# Shaping a nanobody against a phage tail assembly protein

The target is a phage tail assembly protein from Bradyrhizobium, or possibly one domain of it: MSDTKFKLSKALQTHSGEVSELTLKEPTARLFVAHGEPFKIRVITNADESQNVEYDFDNAKMVKFLAGMVEPKVDDLIIGGLRASDYLSLRMRAAEVIIGITGTDPTQPSAA

The starting binder is a nanobody: EVQLVESGGGLVQAGGSLRLSCVASGIDHLSPQMAWYRQPPGNERDWVATIFGRLPLYADSVKGRFTVSRDNAKNTLYLQMNSLEPEDTATYYCWDDLRKIWGQGTLVTVSS

Modelled complex:
Amino acid sequence: MSDTKFKLSKALQTHSGEVSELTLKEPTARLFVAHGEPFKIRVITNADESQNVEYDFDNAKMVKFLAGMVEPKVDDLIIGGLRASDYLSLRMRAAEVIIGITGTDPTQPSAA
Amino acid sequence: EVQLVESGGGLVQAGGSLRLSCVASGIDHLSPQMAWYRQPPGNERDWVATIFGRLPLYADSVKGRFTVSRDNAKNTLYLQMNSLEPEDTATYYCWDDLRKIWGQGTLVTVSS
């Protein structure tokens, strides 16, 4: 369960034509080595003792990660041209893939 | 339309166990961060547990007795409650942190 499909609200124009749906793949270690961490997480303890986790995104790195995670392949320049609402939703879906929510232990590598 | 539906509540004797389920419908995957809360009779809603990916966080009052888990393939969040005490009597609610929605609740009554 490593593939996540994401429908765009506005199609991207690419060299291969219009793309209205992207598939997010788990990143390889190479993306982390090349770009560093695209986000950090923090555990927050609230006044009522409840705990939750918050994201702190680095959007420049996130765009690089998305370019390395999506099929069909689109580069970071094209990713940067997404509608803001599509980008913000897509980065959240990518973060979910990175932490392994869709199927497995966050530390487990992508299955082939 | 996204809905969370809890189940598994009921009457149980002190020292017993129950497993609660929260099934999410209208979505293709659970949010990265999900939580359980409970509302004892006549009291405010208290945090019980949060799960972020596979990382559980627990209130001190339930550590060692309750286990939160998720099954992404079934879009289901679980709460395994062991060694139940009368003080655990409450309506238990599922919380989706990304979507900011509550389930309807399931009543757990622990008799002495």
């Amino acid at each position: 369960m490593s593939d996540t499909k994401f429908k765009l609200s506005k199609a991207l124009q690419t060299h291969s034509g219009e793309v209205s749906e992207l598939t997010l793949k788990e990143p390889t270690a190479r993306l982390f080595v090349a770009h560093g961490e695209p986000f950090k997480i923090r555990v927050i303890t609230n006044a009522d003792e409840s705990q939750n986790v918050e994201y702190d995104f680095d959007n420049a790195k996130m765009v690089k990660f998305l370019a390395g995670m999506v099929e069909p392949k689109v580069d970071d320049l094209i990713i940067g041209g997404l509608r803001a609402s599509d980008y913000l939703s897509l980065r959240m879906r990518a973060a979910e893939v990175i932490i392994g929510i869709t199927g497995t232990d966050p530390t487990q590598p992508s299955a082939a | 339309e996204v809905q969370l539906v809890e189940s598994g509540g009921g009457l149980v004797q002190a020292g017993g166990s129950l497993r609660l389920s929260c099934v999410a419908s209208g979505i293709d995957h659970l949010s990265p961060q999900m939580a359980w809360y409970r509302q004892p009779p006549g009291n405010e809603r208290d945090w019980v547990a949060t799960i972020f990916g596979r990382l559980p966080l627990y209130a001190d009052s339930v550590k060692g007795r309750f286990t939160v888990s998720r099954d992404n393939a079934k879009n289901t969040l679980y709460l395994q409650m062991n060694s139940l005490e009368p003080e655990d009597t409450a309506t238990y609610y599922c919380w989706d942190d990304l979507r900011k929605i509550w389930g309807q609740g399931t009543l757990v009554t622990v008799s002495s």

Numbering runs sequentially along each chain, without an antibody scheme. Every structure here, and every verdict on binding, comes from computation rather than measurement.

The nanobody sits across a strand region and a helix of the target. Its Q33 and T50 hydrogen-bond to the target's backbone at V53 and Q51, while framework W47 and CDR2's L57 rest nearby. At the helix, binder H29 and P32 meet E96, and L98 meets M92. Binder F52 reaches both regions. This design is the first baseline, and each mutant is built from and compared with the best so far.

## The CDR1 and CDR2 loops

Problem: Binder H29 hydrogen-bonds to the target's E96, binder L57 lies against the target's V43 and Q51, and binder D28 has no stable partner. What do D28K, H29Q and L57K do together?

Solution: The mutant ranks lower and has no reliable pose. A charge beside greasy V43 could be costly, but the changes cannot be separated.

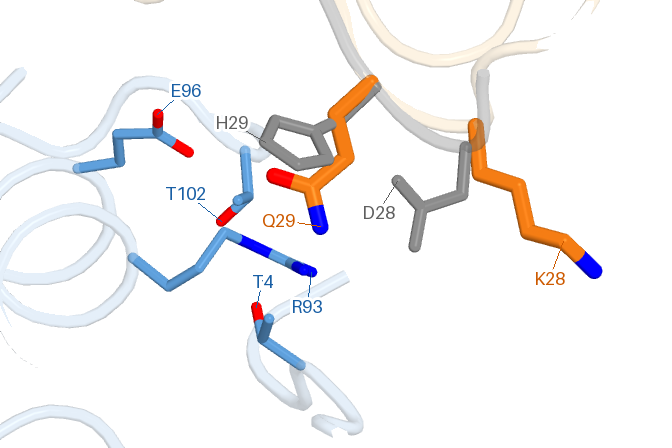
H29Q and D28K overlaid on the baseline pose near target R93 and E96, with old side chains gray, new ones orange and target residues blue. Throughout, dashed lines are the polar contacts of just the one model drawn; the text goes by what most predictions agree on, which may be fewer bonds.

Problem: Binder P32 rests on target E96, binder F52 contacts target I41, V53, Y55 and I99, and binder L55 has no lasting contact. How do P32I, F52W and L55M fare?

Solution: Predicted binding is improved, and all three enter the baseline. The pose shifts, bringing I32 onto the target's I99 and M55 onto its P109. W52 keeps the old partners and adds a hydrogen bond to target Y55, though this mutant alone cannot assign credit.

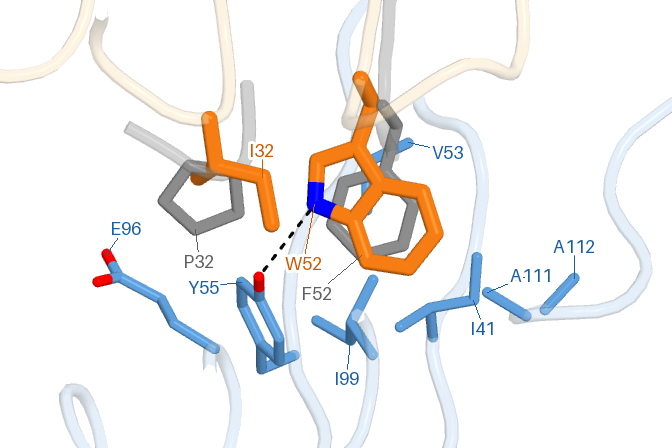
F52W and P32I with target I41, V53, Y55, E96 and I99.

Problem: Binder M55 now leans on target P109. What does reversing it with M55L do?

Solution: Predicted binding is essentially unchanged, so M55 stays. Leucine only grazes target V43, suggesting that the P109 contact is worth little.

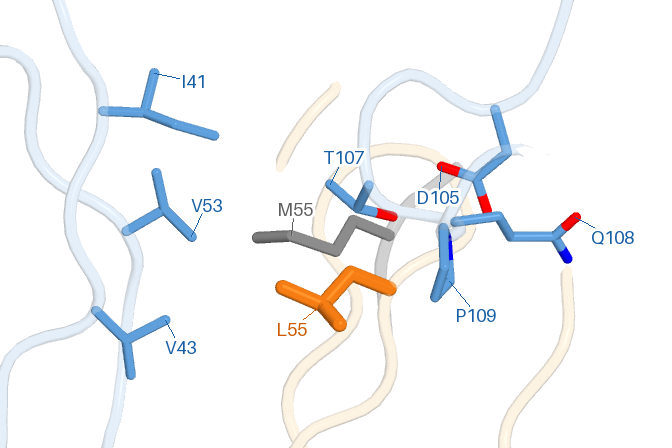
M55L with target V43 and P109.

## Along the target's strands and helix

Problem: Binder Q33 and T50 bond to the target's backbone, and binder W52 sits against its hydrophobic patch around Y55. What follows from Q33W, T50L and W52M?

Solution: Computed binding goes down sharply, with no dependable pose. Losing the polar groups that read the strand and the broad aromatic ring together probably removes much of the footing.

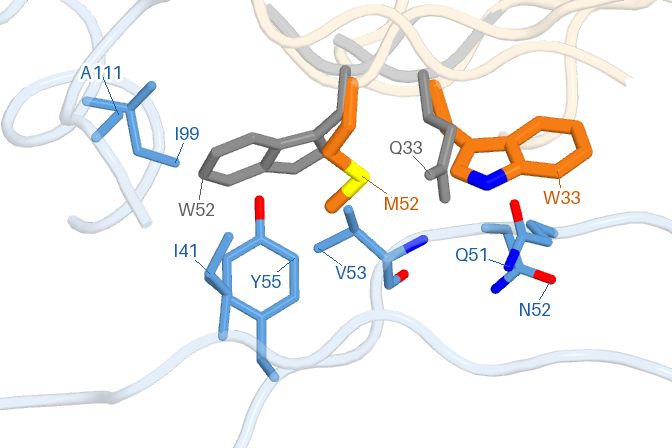
W52M and Q33W overlaid on the baseline pose near target N52, V53 and Y55.

Problem: Binder I32 presses against target I99. What about I32N?

Solution: This mutant scores far below the baseline and cannot be placed with confidence. Asparagine is similar in size, so the likely cost is burying a polar amide against a hydrophobic neighbor.

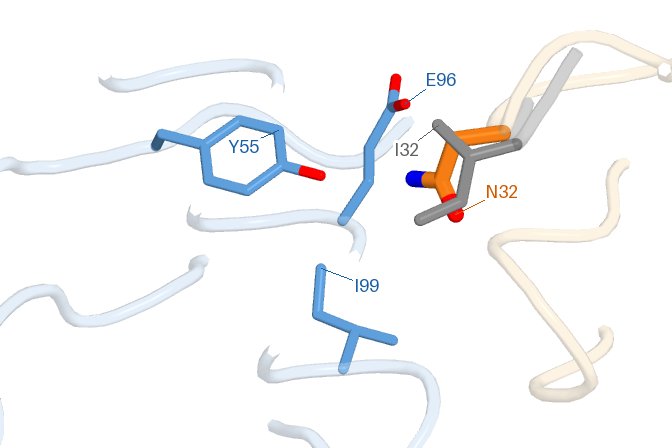
I32N overlaid on the baseline pose near target E96 and I99.

Problem: Binder Q33 contacts target N52 and V53, binder L57 contacts target V43, Q51 and N52, and binder P56 has no regular partner. How do Q33H, P56H and L57H rank?

Solution: They rank lower, and the pose is uncertain. Rigid, polar rings may reproduce neither glutamine's backbone bond nor leucine's fit, but no single change can be blamed.

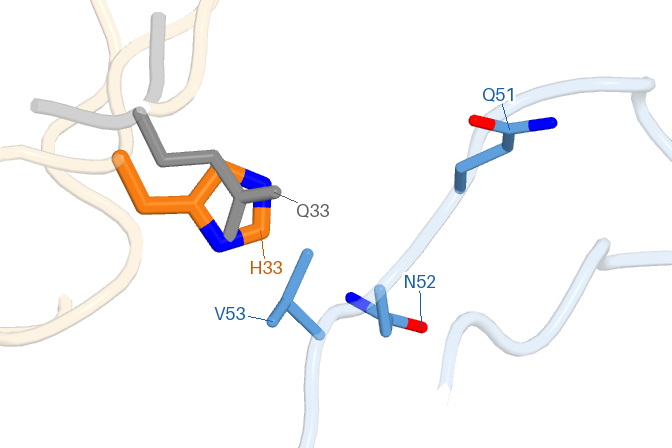
Q33H with target Q51, N52 and V53.

Problem: Binder I32 still lies on target I99. What does I32A do?

Solution: It scores above the baseline and is kept. The pose moves, and A32 settles against target E96, hydrogen-bonding to it through its own backbone. Binder W47 also gains target E49, and binder N72 gains target I101. A small side chain seems to let the loop approach the helix more closely.

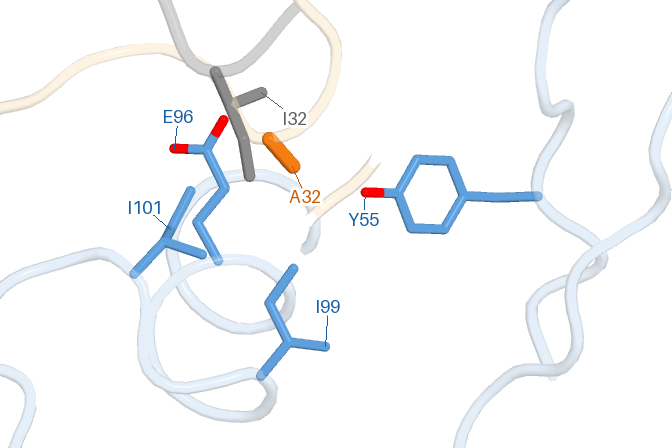
I32A with target E96, I99 and I101.

## The rim of the interface

Problem: In this pose, binder M55 only brushes target I41, V43 and V53. What is the effect of M55T?

Solution: The change is predicted to be deleterious. Threonine finds no lasting partner, binder H29 loses target E96 and T102, and binder W52 no longer packs against target Y55. Since leucine was tolerated earlier, a longer nonpolar side chain may help seat the loop.

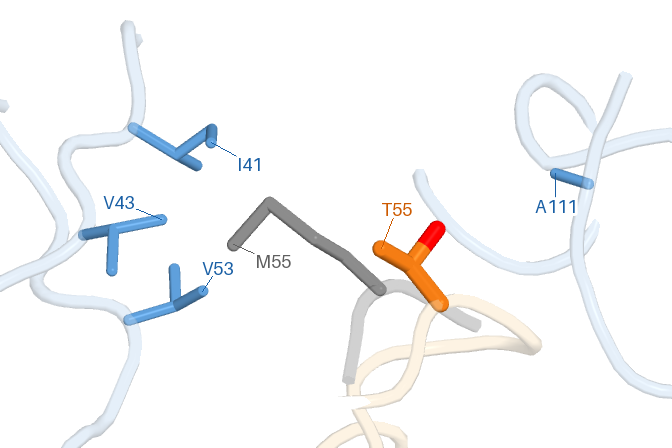
M55T with target I41, V43 and V53.

Problem: Binder D28 now forms a salt bridge with target R93. What happens with D28E?

Solution: The mutant ranks level with the baseline and is set aside. E28 merely skims the target's S2 and D3, and binder H29 loses its bond to target E96. Neither that bond nor the salt bridge appears essential.

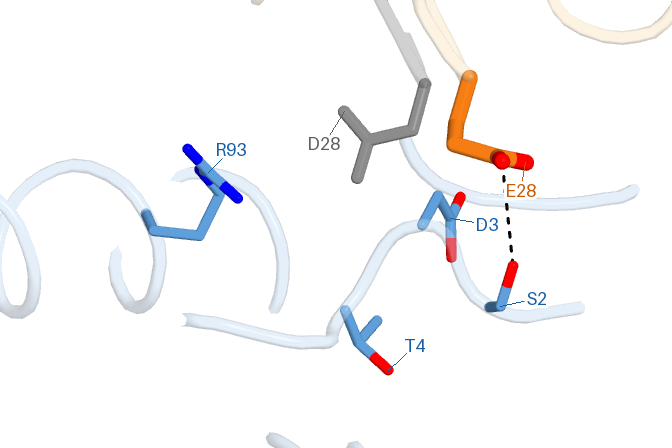
D28E with target S2, D3 and R93.

Problem: Binder R54 bonds to the backbone of target G100 and forms a salt bridge with target D105. How does R54K compare?

Solution: It is predicted to be neutral, and R54 remains. Lysine still rests on D105 but makes neither polar link, and binder N72 leaves target I101. Polar contacts on this loop are probably exposed to water and add little.

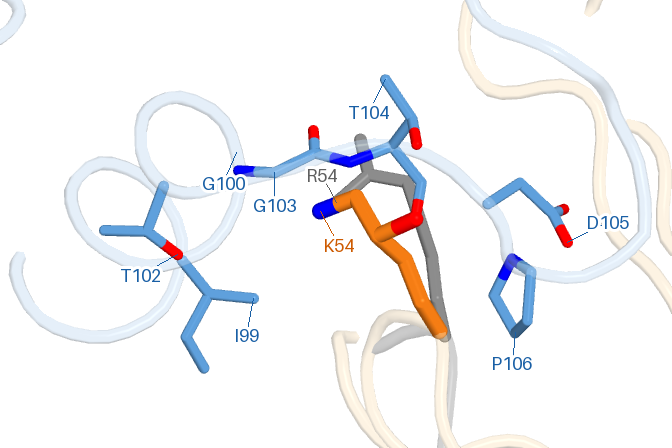
R54K with target G100 and D105.

Problem: Binder L57 covers target V43, Q51 and N52. What does its isomer do in L57I?

Solution: Computed binding holds steady, and leucine stays. Isoleucine keeps V43 and Q51 but misses N52, while binder H29 and W47 let go of target T102 and E49, respectively. Either branched hydrophobic shape seems adequate.

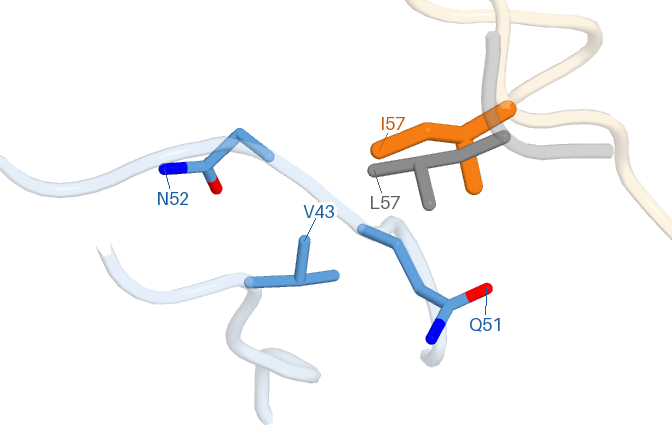
L57I with target V43, Q51 and N52.

## Around the target's I99 and I101

Problem: Binder G53 lightly touches target I99 and I101, while binder D28 and R54 pair with target R93 and D105. What comes of D28I, G53K and R54G?

Solution: Predicted binding is greatly reduced, and no convincing pose emerges. Both salt bridges proved dispensable singly, so lysine beside the isoleucines is a suspect, although the combination leaves this unproven.

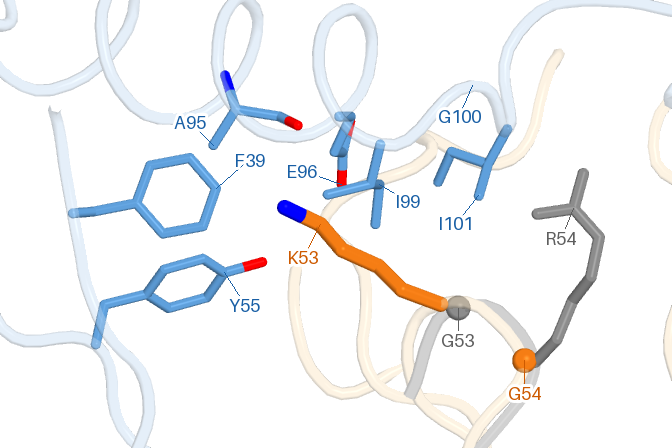
G53K and R54G overlaid on the baseline pose near target I99, G100 and I101.

Problem: Binder S31 grazes target E96 and I101, binder A32 sits on E96, and binder R54 holds target G100 and D105. How do S31V, A32L and R54W perform?

Solution: The mutant scores below the baseline. V31 remains peripheral, L32 spreads over target A95, E96, I99 and I101, and W54 lies along target G103 to P106. However, the backbone bond to E96 disappears, as does binder W47's contact with target E49. Added bulk may hold the loop off the helix.

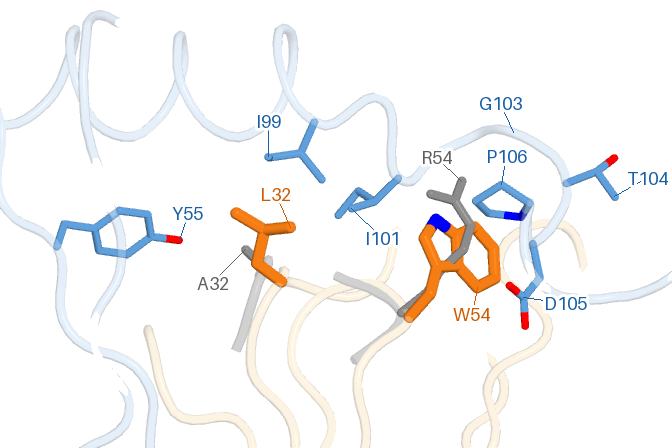
R54W and A32L with target I99, I101, D105 and P106.

Problem: Binder G53 is still in faint contact with target I99 and I101. What about G53V?

Solution: Computed binding goes up, and valine joins the baseline. It touches those isoleucines just as lightly, so its own contacts do not explain the gain. Elsewhere, binder D28 bonds to target S2 and binder M55 settles on target V43, while the H29 bond to target E96 and the N72 contact with target I101 lapse. Replacing glycine may stiffen CDR2 in a useful shape.

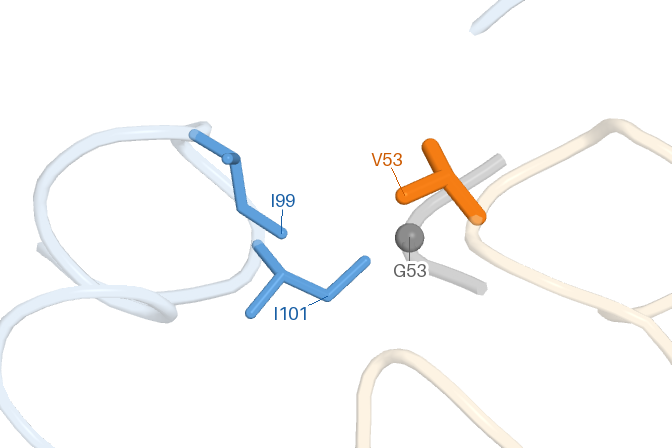
G53V with target I99 and I101.

## The flanks and the hydrophobic patch

Problem: Binder R54 now has no consistent partner. What does R54K do in this setting?

Solution: Predicted binding is about the same, and arginine is retained. Lysine is equally unengaged, as might be expected of a position facing solvent.

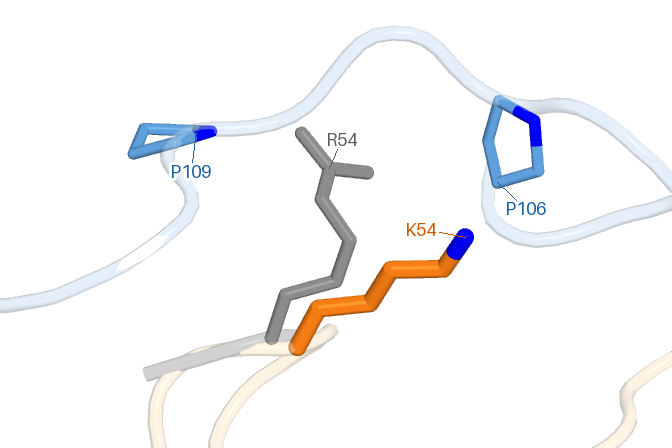
R54K with target P106 and P109.

Problem: Binder D28 now hydrogen-bonds to target S2 and the backbone of target D3. How does D28E fare here?

Solution: It scores alongside the baseline, which keeps D28. Glutamate holds S2 but drops the D3 bond, suggesting that the target's N-terminus accommodates either acid.

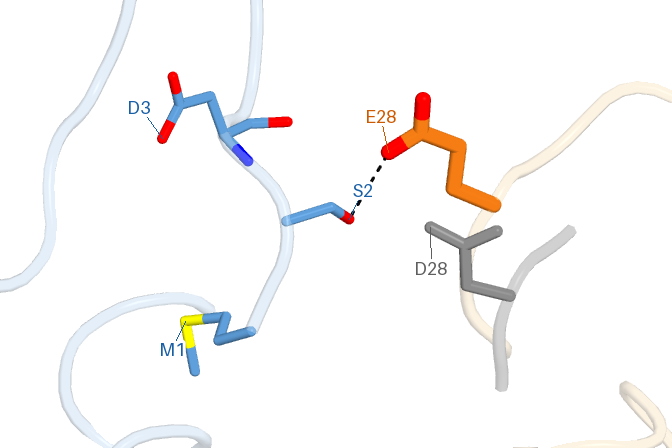
D28E with target M1, S2 and D3.

Problem: Binder W52 contacts target I41, V53, Y55 and I99, with a hydrogen bond to Y55. What does W52F do?

Solution: The mutant ranks lower. Phenylalanine reaches the same residues but cannot make the hydrogen bond, and binder M55 slips off target V43. This single change shows that the predictions prefer tryptophan, probably for its ring NH and larger face.

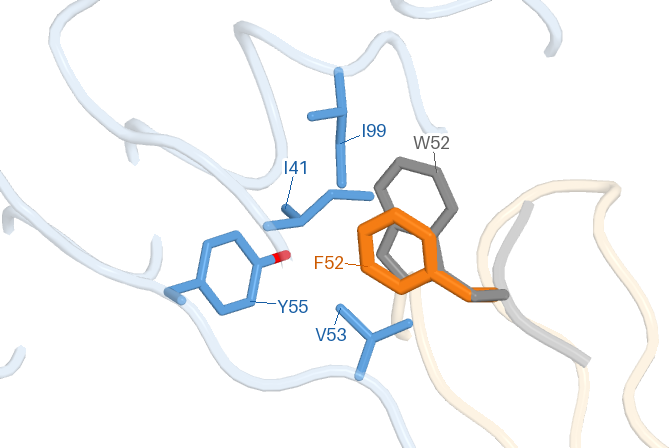
W52F with target I41, V53, Y55 and I99.

Problem: Binder I27 brushes target D3, binder R99 forms a salt bridge with that same D3, and binder A32 rests on target E96. What do I27Q, A32S and R99E do?

Solution: Together they are predicted to be deleterious. Q27 has no stable partner, S32 bonds to target E96 and touches I101, and E99 pairs with target R93 instead. Binder D28 and M55 lose target S2 and V43, respectively. The new polar links apparently fail to repay those losses, though the culprit is unclear.

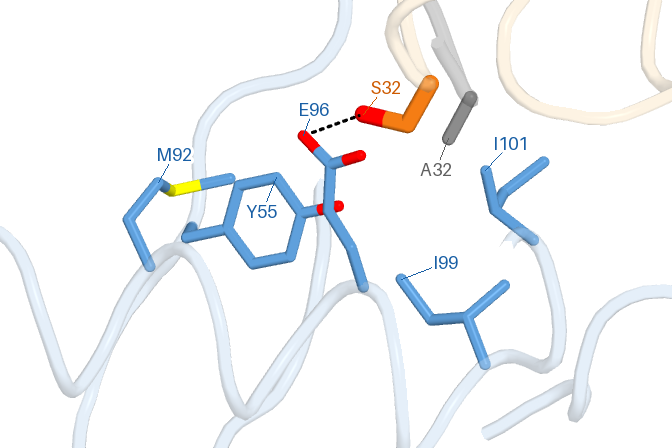
A32S with target E96, I99 and I101.

## What the target asks of a binder

The best design carries P32A, F52W, G53V and L55M and ranks far above the start, with a moderately confident predicted interface: EVQLVESGGGLVQAGGSLRLSCVASGIDHLSAQMAWYRQPPGNERDWVATIWVRMPLYADSVKGRFTVSRDNAKNTLYLQMNSLEPEDTATYYCWDDLRKIWGQGTLVTVSS

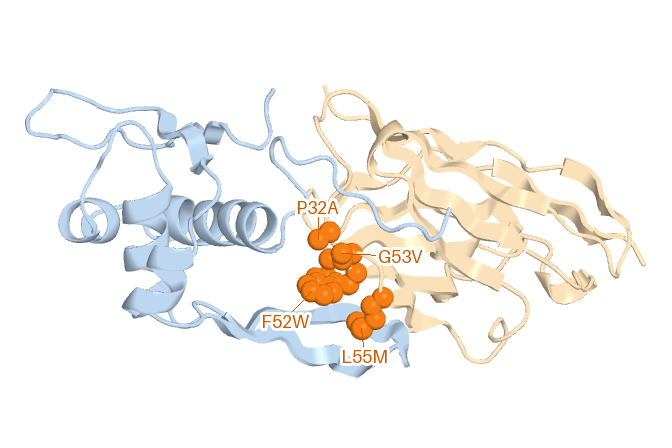
The final complex, target pale blue and binder pale orange, with side chains that differ from the start as orange spheres.

The predictions favor tryptophan at binder position 52, covering the target's I41, V53, Y55 and I99 and hydrogen-bonding to Y55. They favor small, nonpolar alanine at 32, close against the target's E96, and valine over glycine at 53. Methionine or leucine suits 55, and leucine or isoleucine suits 57, near the target's V43. Binder Q33 and T50, which bond to the strand backbone, are best kept, although they were only changed in groups.

At the rim, the predictions accept either acid at binder position 28 and either lysine or arginine at 54. They disfavor asparagine or added bulk at 32, threonine at 55 and, less certainly, lysine at 53 or 57 beside the target's hydrophobic residues.